Biochemist: The target is a 4-oxalocrotonate tautomerase-like domain-containing protein.

Target sequence: MPAITIQSLELTDEQKEILADKYITIFSEISKVPKDRIYLFFDGYTLDNAACNGEMFSKHPPKLAVGKFSQQKQGE

Starting minibinder: SEELKEHFKRISVKYFLAWKESFGNLEEPVKLKVTIETDIGKDGLTYILVNRFYFSPKEIRATADLYVILKNGEKVFLAAWDLKKEAGLN

This is the structural model for those sequences.
Amino acid sequence: MPAITIQSLELTDEQKEILADKYITIFSEISKVPKDRIYLFFDGYTLDNAACNGEMFSKHPPKLAVGKFSQQKQGE
Amino acid sequence: SEELKEHFKRISVKYFLAWKESFGNLEEPVKLKVTIETDIGKDGLTYILVNRFYFSPKEIRATADLYVILKNGEKVFLAAWDLKKEAGLN
Repeated sequence: MPAITIQSLELTDEQKEILADKYITIFSEISKVPKDRIYLFFDGYTLDNAACNGEMFSKHPPKLAVGKFSQQKQGE
Repeated sequence: SEELKEHFKRISVKYFLAWKESFGNLEEPVKLKVTIETDIGKDGLTYILVNRFYFSPKEIRATADLYVILKNGEKVFLAAWDLKKEAGLN
């Protein structure tokens, strides 16, 4: 069964719903695999679970975050 | 096969355009990776399609890489595409 994994900093629920619909539909239409056999997983990472350039995002948070995720994650 | 590569290329272009339509107007940099693992080929092998997208105010980059996993577990590169070029964008 096909598996789609989207790896990013955590997305909003609205973004996830849009992506789930589009990604599954596009794959199904082109591959001719029924939608109910296609799995989509979001590997969303909080700032304390991701790093770039050898530095944790929790220590050096991106000024502009993916998809405006975590407006509530600025609670430090 | 060439038919299978064409399918993965078309999927990748449509994924890129869906992102561009939904999120390409963000004023903040966005970077993400999409991995698809599937055995839809007649050979029973696993294929891995990796899309990498970067959206920023000044630049958009979008690529796709396709691999196959051989029976011995070796991951072998099959194809790569510039999705901006494949979609007819500059």

Structural biologist: Every structure and binding outcome here is computed, with no experimental measurement behind it.

Biochemist: Is the binder's Glu28→Trp mutant a predicted improvement over the starting design?

Structural biologist: No, it's on par. This loop position trades contact with the target's Leu64 for contact with its Pro62, and binder Trp19 picks up target Ile6. The large ring seems only to exchange one loop contact for another, and the starting design remains the current lead.

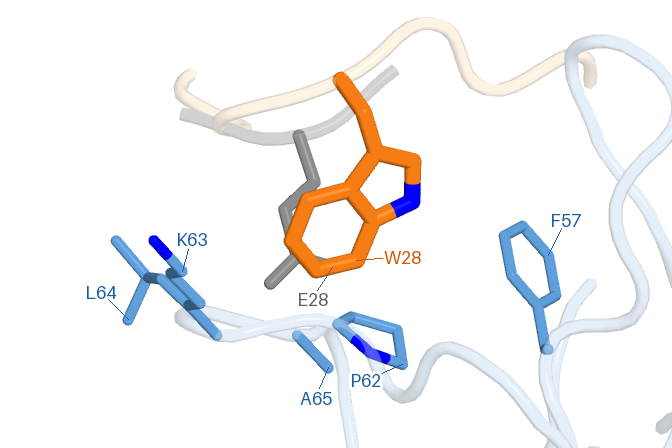
Glu28→Trp near target Pro62, Lys63 and Leu64, with the old binder laid onto the new pose, the old side chain gray, the new one orange and target residues blue. Each close-up shows one of several predicted models, with close polar atoms joined by dashes; the description keeps to bonds found in a majority of the models.

Biochemist: Is Ile11→Phe predicted to be the better binder?

Structural biologist: No, predicted worse. Ile11, on the binder's first helix, rests against Phe27 and Ile30 of the target's helix. The mutant cannot be placed reliably, so I can only infer that a rigid ring fits this hydrophobic spot less well than a compact, branched side chain.

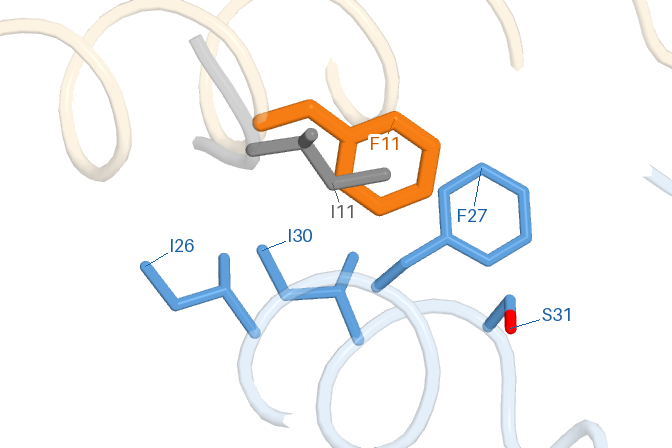
Ile11→Phe beside target Ile26, Phe27, Ile30 and Ser31.

Biochemist: Would you expect Lys14→Tyr to bind more strongly than the current lead, or more weakly?

Structural biologist: Neither; it's modelled as equivalent. On the same binder helix, Lys14 lies across target Ile26 and Ile30. Tyrosine keeps only Ile30, while binder Tyr15 gains a hydrogen bond to the backbone of target Phe27, so loss and gain may cancel.

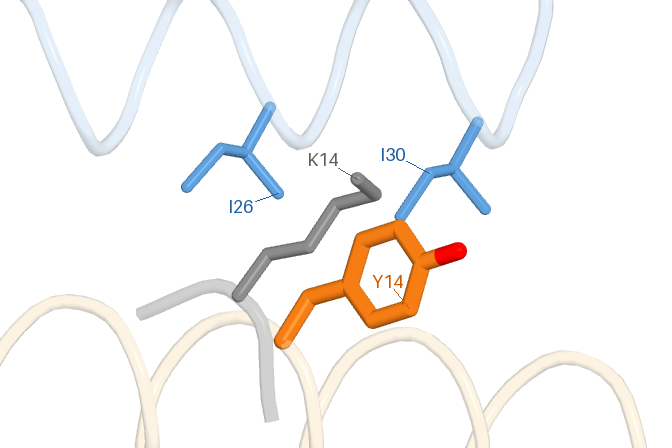
Lys14→Tyr with target Ile26 and Ile30.

Biochemist: What's Asp39→Phe likely to do to binding?

Structural biologist: Likely diminish it sharply. Asp39 sits in a binder loop and only grazes target Met1, and the mutant has no dependable bound model, so contacts don't explain the drop. The loop may need a small polar residue to hold its shape.

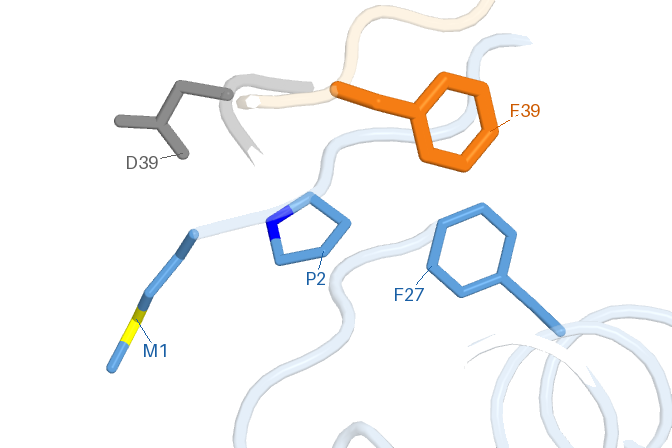
Asp39→Phe laid onto the earlier design's pose, near target Met1, Pro2 and Phe27.

Biochemist: Compared with the current lead, does Phe23→Thr have improved predicted binding?

Structural biologist: No, it declines steeply. Phe23, on the first helix, covers target Gln15 and Leu19. No trustworthy arrangement emerges for the mutant, but small, polar threonine probably cannot replace the ring's broad nonpolar surface.

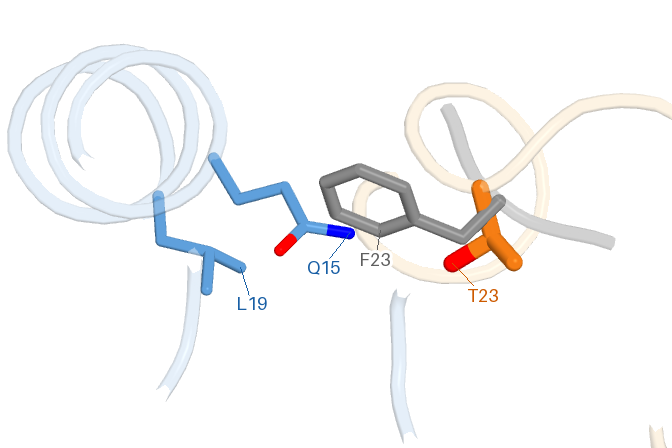
Phe23→Thr laid onto the earlier design's pose, with target Gln15 and Leu19.

Biochemist: Is Glu21→Gln an expected improvement?

Structural biologist: No, it's level. Glu21 on the first helix forms a salt bridge with target Lys22, which neutral glutamine merely brushes. Binder Trp19 also gains contact with target Ile6. Either that compensates or the charge pair is worth little, as is common where water competes.

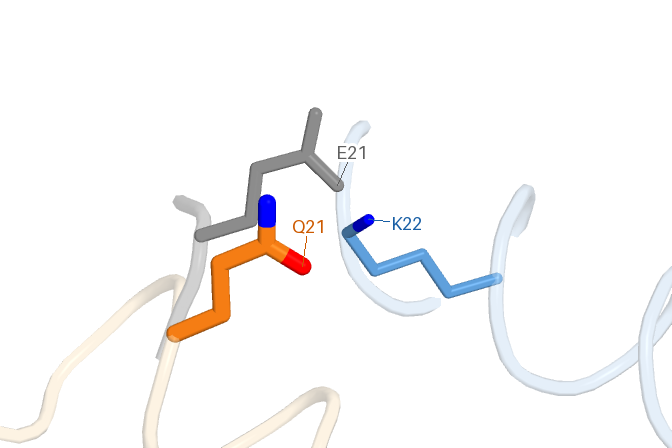
Glu21→Gln opposite target Lys22.

Biochemist: Is Glu28→Gln predicted to bind better?

Structural biologist: No, predicted comparable. Glutamine keeps the loop's contact with target Leu64, and also leans on target Lys63 and hydrogen-bonds to its backbone. Meanwhile binder Arg10 loses target Ile30. With acidic, amide and aromatic side chains faring alike, position 28 looks permissive.

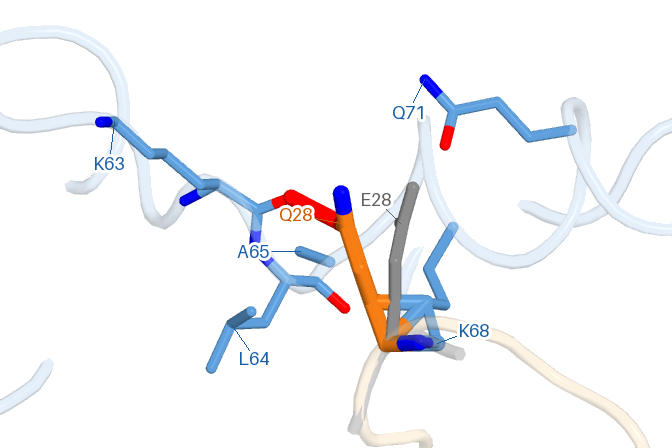
Glu28→Gln near target Lys63, Leu64 and Ala65.

Biochemist: Which better describes Thr35→Tyr in the predictions, a stronger binder or a weaker one?

Structural biologist: Neither; it comes out equivalent. Thr35 on the binder's first strand pairs with target Thr5, backbone to backbone. Tyrosine preserves that hydrogen bond and adds contact with target Gln7. The pairing uses main-chain atoms, which may be why the side chain matters little.

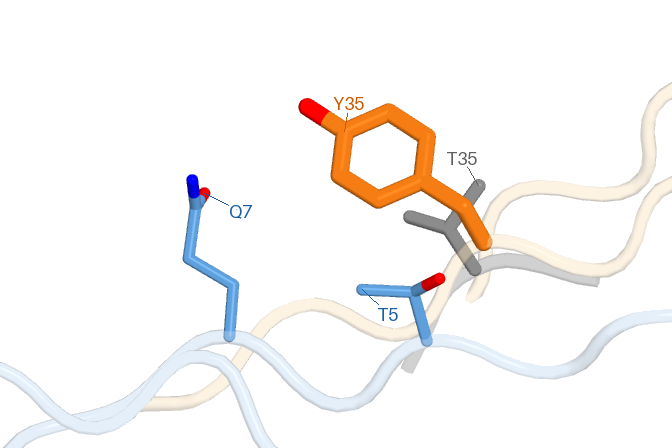
Thr35→Tyr alongside target Thr5 and Gln7.

Biochemist: What's the likely effect of Tyr15→Phe on binding?

Structural biologist: Likely an enhancement, and this mutant becomes the current lead. Tyr15, on the first helix, sits against target Tyr23 and Ile26 and hydrogen-bonds to the backbone of that tyrosine. Phenylalanine keeps both neighbours, reaches target Ile4 and bonds to Tyr23 through its own backbone. Only a hydroxyl is removed, so I infer that burying it among these hydrophobic residues costs more than its hydrogen bond repays.

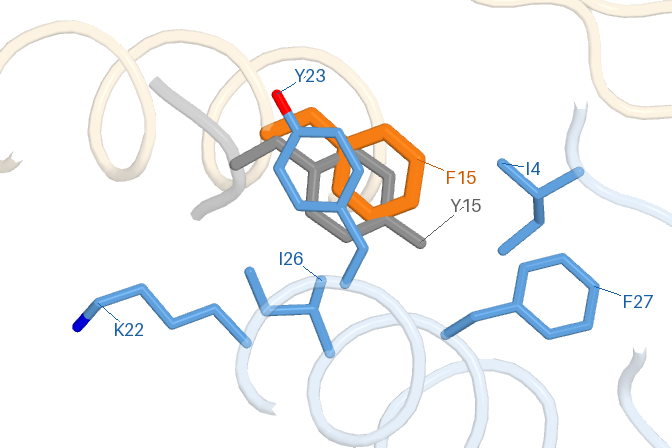
Tyr15→Phe among target Ile4, Tyr23, Ile26 and Phe27.

Biochemist: With Phe15 in place, does His7→Met improve binding?

Structural biologist: Yes, predicted binding improves, so the current lead now carries Met7 and Phe15. His7 on the first helix touches target Ile30, whereas methionine spans both Ile30 and Ser31, although binder Ile40 loses target Phe27 and Ser31. A flexible, nonpolar chain probably moulds around the isoleucine better than a polar ring does.

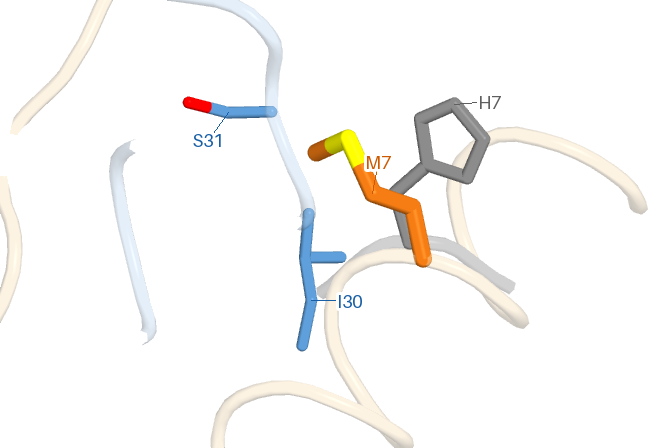
His7→Met beside target Ile30 and Ser31.

Biochemist: Is the reversal Phe15→Tyr an improvement over that design?

Structural biologist: No, it's a predicted step backward. Tyrosine regains its bond to the backbone of target Tyr23 and loses target Ile4. Binder Trp19 gains packing and a hydrogen bond with Tyr23 too, yet that doesn't make up the difference. This supports the idea that the ring's hydroxyl is unwelcome, and Phe15 stays.

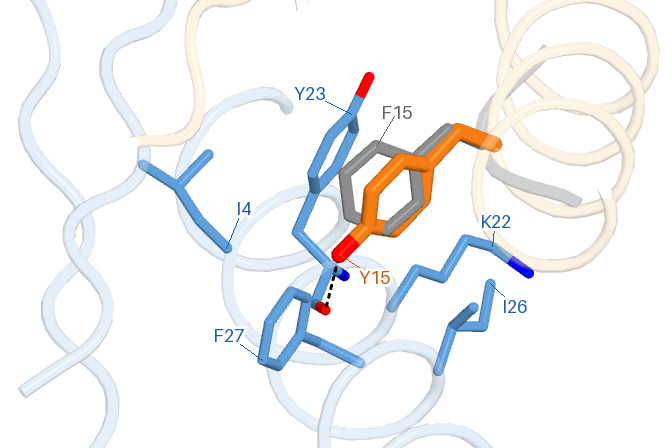
Phe15→Tyr with target Ile4, Tyr23, Ile26 and Phe27.

Biochemist: Is Lys31→Phe predicted to be the better binder?

Structural biologist: No, predicted comparable. Either side chain at this first-strand position only skims target Gln7 and Ser8. Elsewhere, binder Leu32 gains target Ile6 and binder Phe15 loses target Ile4. A hydrophobic ring presumably offers little when it has almost nothing to cover.

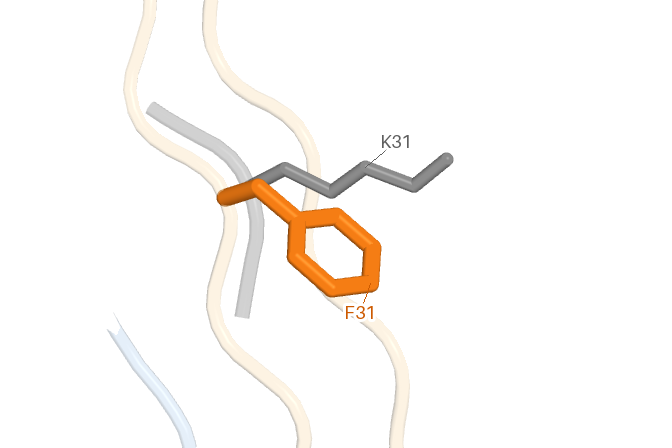
Lys31→Phe, with no target residue close enough to be drawn.

Biochemist: Is Phe53→Met modelled as stronger or weaker than the current lead?

Structural biologist: Weaker. On the binder's second strand, both residues scarcely reach target Tyr23, so the effect looks indirect. Binder Phe15 trades target Ile4 for Phe27 and loses its backbone bond to target Tyr23, which binder Trp19 now engages. Binder Phe23 also comes off target Leu19. The substitution may shift how the helix sits in this design.

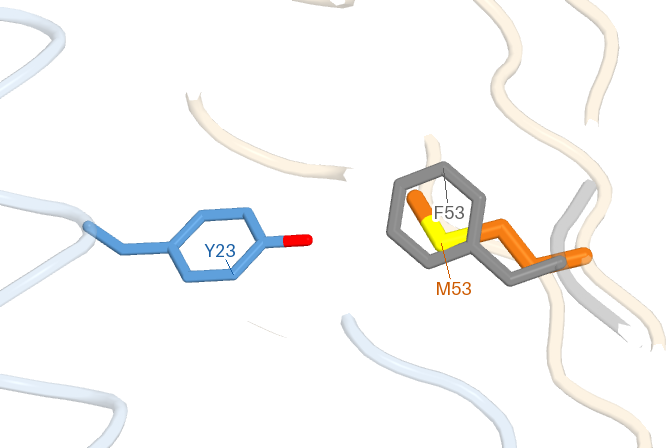
Phe53→Met near target Tyr23.

Biochemist: What's Glu37→Asp likely to do?

Structural biologist: Likely nothing. This first-strand residue makes a main-chain hydrogen bond with target Ala3 before and after. Shortening the side chain by one carbon leaves both the charge and the strand pairing intact.

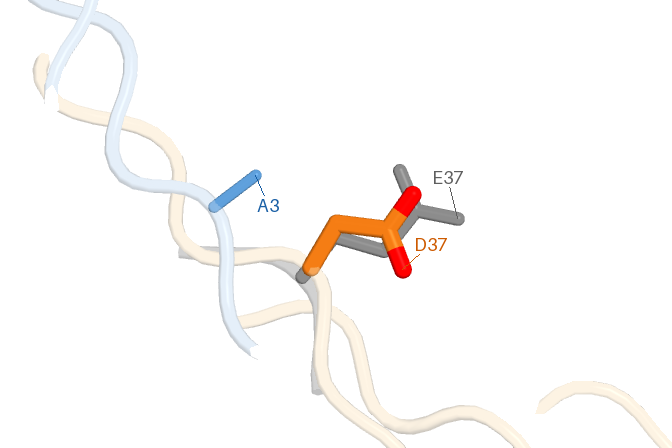
Glu37→Asp next to target Ala3.

Biochemist: Do Phe15→Thr and Trp19→Thr together improve binding over the current lead?

Structural biologist: No, predicted binding is on a par. On the first helix, Thr15 keeps contact with target Tyr23 but gives up Ile4, Ile26 and the backbone bond. Position 19 exchanges contact with target Leu19 for a hydrogen bond to Tyr23. Binder Glu21 gains a salt bridge to target Lys22, while binder Phe23 and Leu32 reach target Leu11 and Ser8, respectively. Those gains may offset the missing rings, but neither substitution is carried forward.

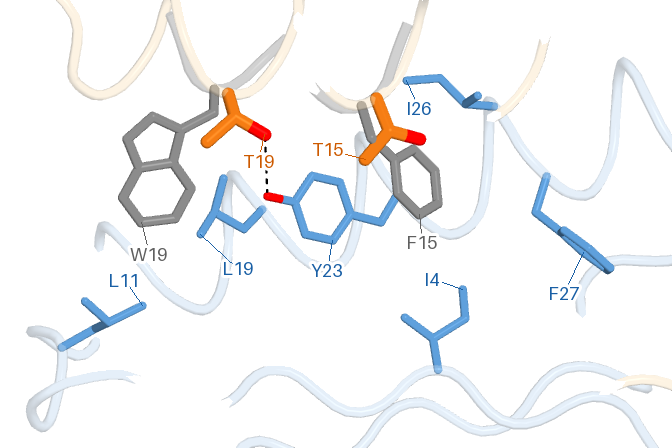
Phe15→Thr and Trp19→Thr among target Ile4, Leu11, Leu19, Tyr23 and Ile26.

Biochemist: Is the mutant with Trp19→Ala and Ser22→Leu an improvement?

Structural biologist: Yes, a predicted improvement, and both substitutions join the current lead. Ala19 gives up tryptophan's contact with target Leu19 and hardly meets target Tyr23. One helical turn along, Ser22 only grazes target Ile18 and Lys22, whereas leucine settles against the target's Gln15, Ile18 and Leu19. Binder Glu21 gains the salt bridge to target Lys22, binder Phe23 reaches target Leu11, and binder Glu28 bonds to the backbone of target Lys63. Leucine plausibly suits this largely nonpolar patch while alanine makes room, but their contributions can't be separated.

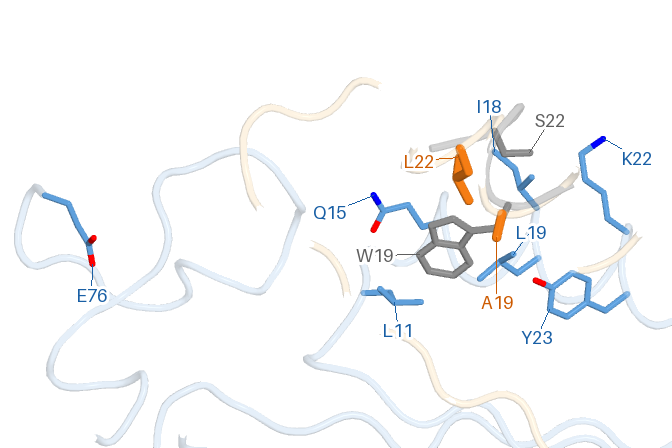
Trp19→Ala and Ser22→Leu with target Gln15, Ile18, Leu19, Lys22 and Tyr23.

Biochemist: On that background, is Phe15→Met predicted to bind better?

Structural biologist: No, predicted comparable. Methionine retains target Tyr23 and Ile26, along with the backbone hydrogen bond, but loses target Ile4. So neither an aromatic ring nor the Ile4 contact appears essential here, and another nonpolar side chain can serve.

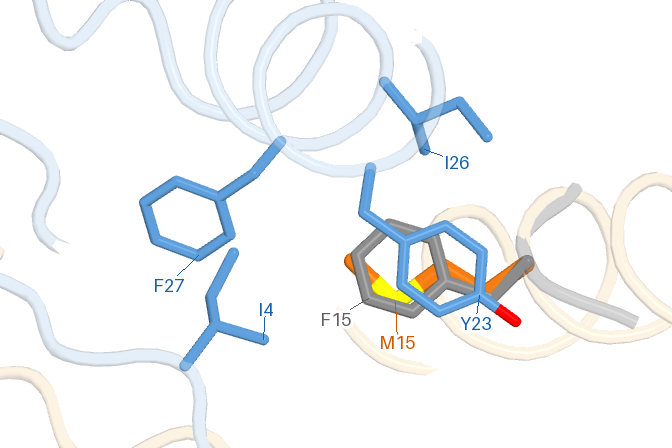
Phe15→Met among target Ile4, Tyr23, Ile26 and Phe27.

Biochemist: Should I expect Phe53→Asp to be a stronger binder or a weaker one?

Structural biologist: Neither; it's computed to bind equivalently. Position 53 still has only marginal contact with target Tyr23. Binder Phe15 gains target Phe27 but loses its backbone bond to Tyr23, binder Ile40 gains target Ser31, and binder Met7 loses target Ile30. The contacts don't explain why aspartate is tolerated when the milder methionine is not, though the two mutants have different backgrounds.

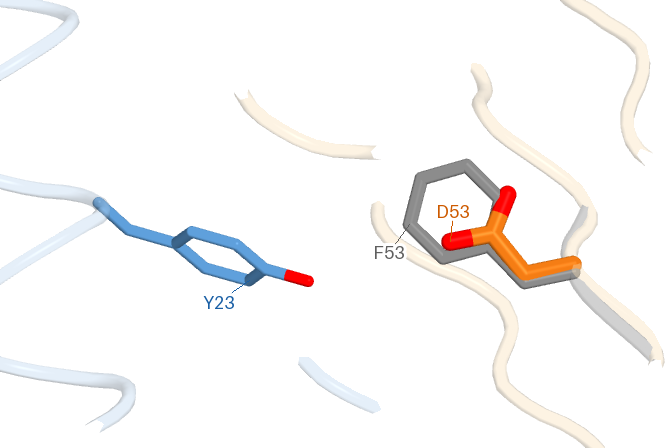
Phe53→Asp near target Tyr23.

Biochemist: What's Lys14→Asp likely to do to binding?

Structural biologist: Likely very little. The shorter aspartate keeps target Ile26 and loses Ile30. Binder Ala18 gains target Tyr23, while binder Phe23 loses target Leu19. Since tyrosine and a reversed charge are both tolerated, lysine's positive charge seems unimportant here.

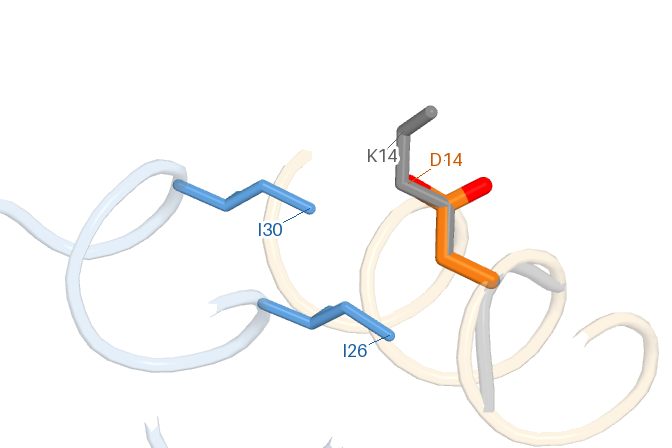
Lys14→Asp beside target Ile26 and Ile30.

Biochemist: Which design ranks best overall?

Structural biologist: The one carrying His7→Met, Tyr15→Phe, Trp19→Ala and Ser22→Leu. It is predicted to bind far better than the start, and its interface is modelled with confidence.

Its sequence: SEELKEMFKRISVKFFLAAKELFGNLEEPVKLKVTIETDIGKDGLTYILVNRFYFSPKEIRATADLYVILKNGEKVFLAAWDLKKEAGLN

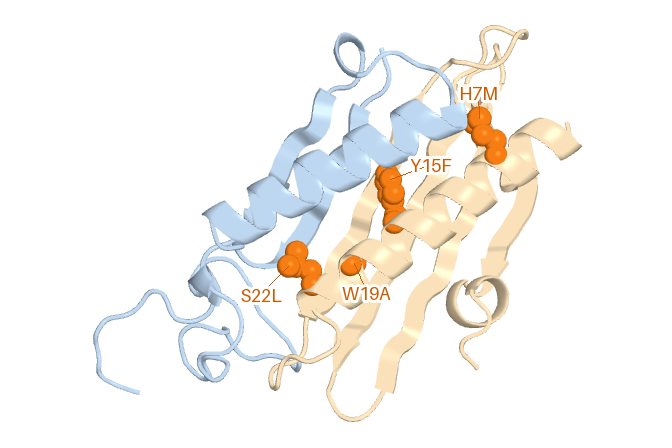
The whole final complex, with the target pale blue, the binder pale orange and the side chains that differ from the start as orange spheres.

Biochemist: So what does this target want from a binder?

Structural biologist: The predictions favor a largely hydrophobic helix face laid against the target's helix, with a strand paired to the target's strand. On the binder helix, that means methionine at 7 and isoleucine at 11 around target Ile30, and phenylalanine or methionine at 15 against target Tyr23 and Ile26. Further along, they favor alanine at 19 together with leucine at 22, plus phenylalanine at 23, with the latter two covering target Gln15 and Leu19.

On the strand, binder residues 33, 35 and 37 make backbone hydrogen bonds to target Gln7, Thr5 and Ala3. Between them, nonpolar Val34 and Ile36 meet the target's Ile6, Tyr23, Ile4 and Phe27. Binder positions 14, 21, 28, 31, 35 and 37 accept the substitutions tried with no predicted gain, so an added contact alone is no promise of better binding.

The predictions disfavor phenylalanine at 11, tyrosine at 15 and, in at least one background, methionine at 53. Above all, they argue against shrinking binder Phe23 to threonine or replacing the loop's Asp39 with phenylalanine.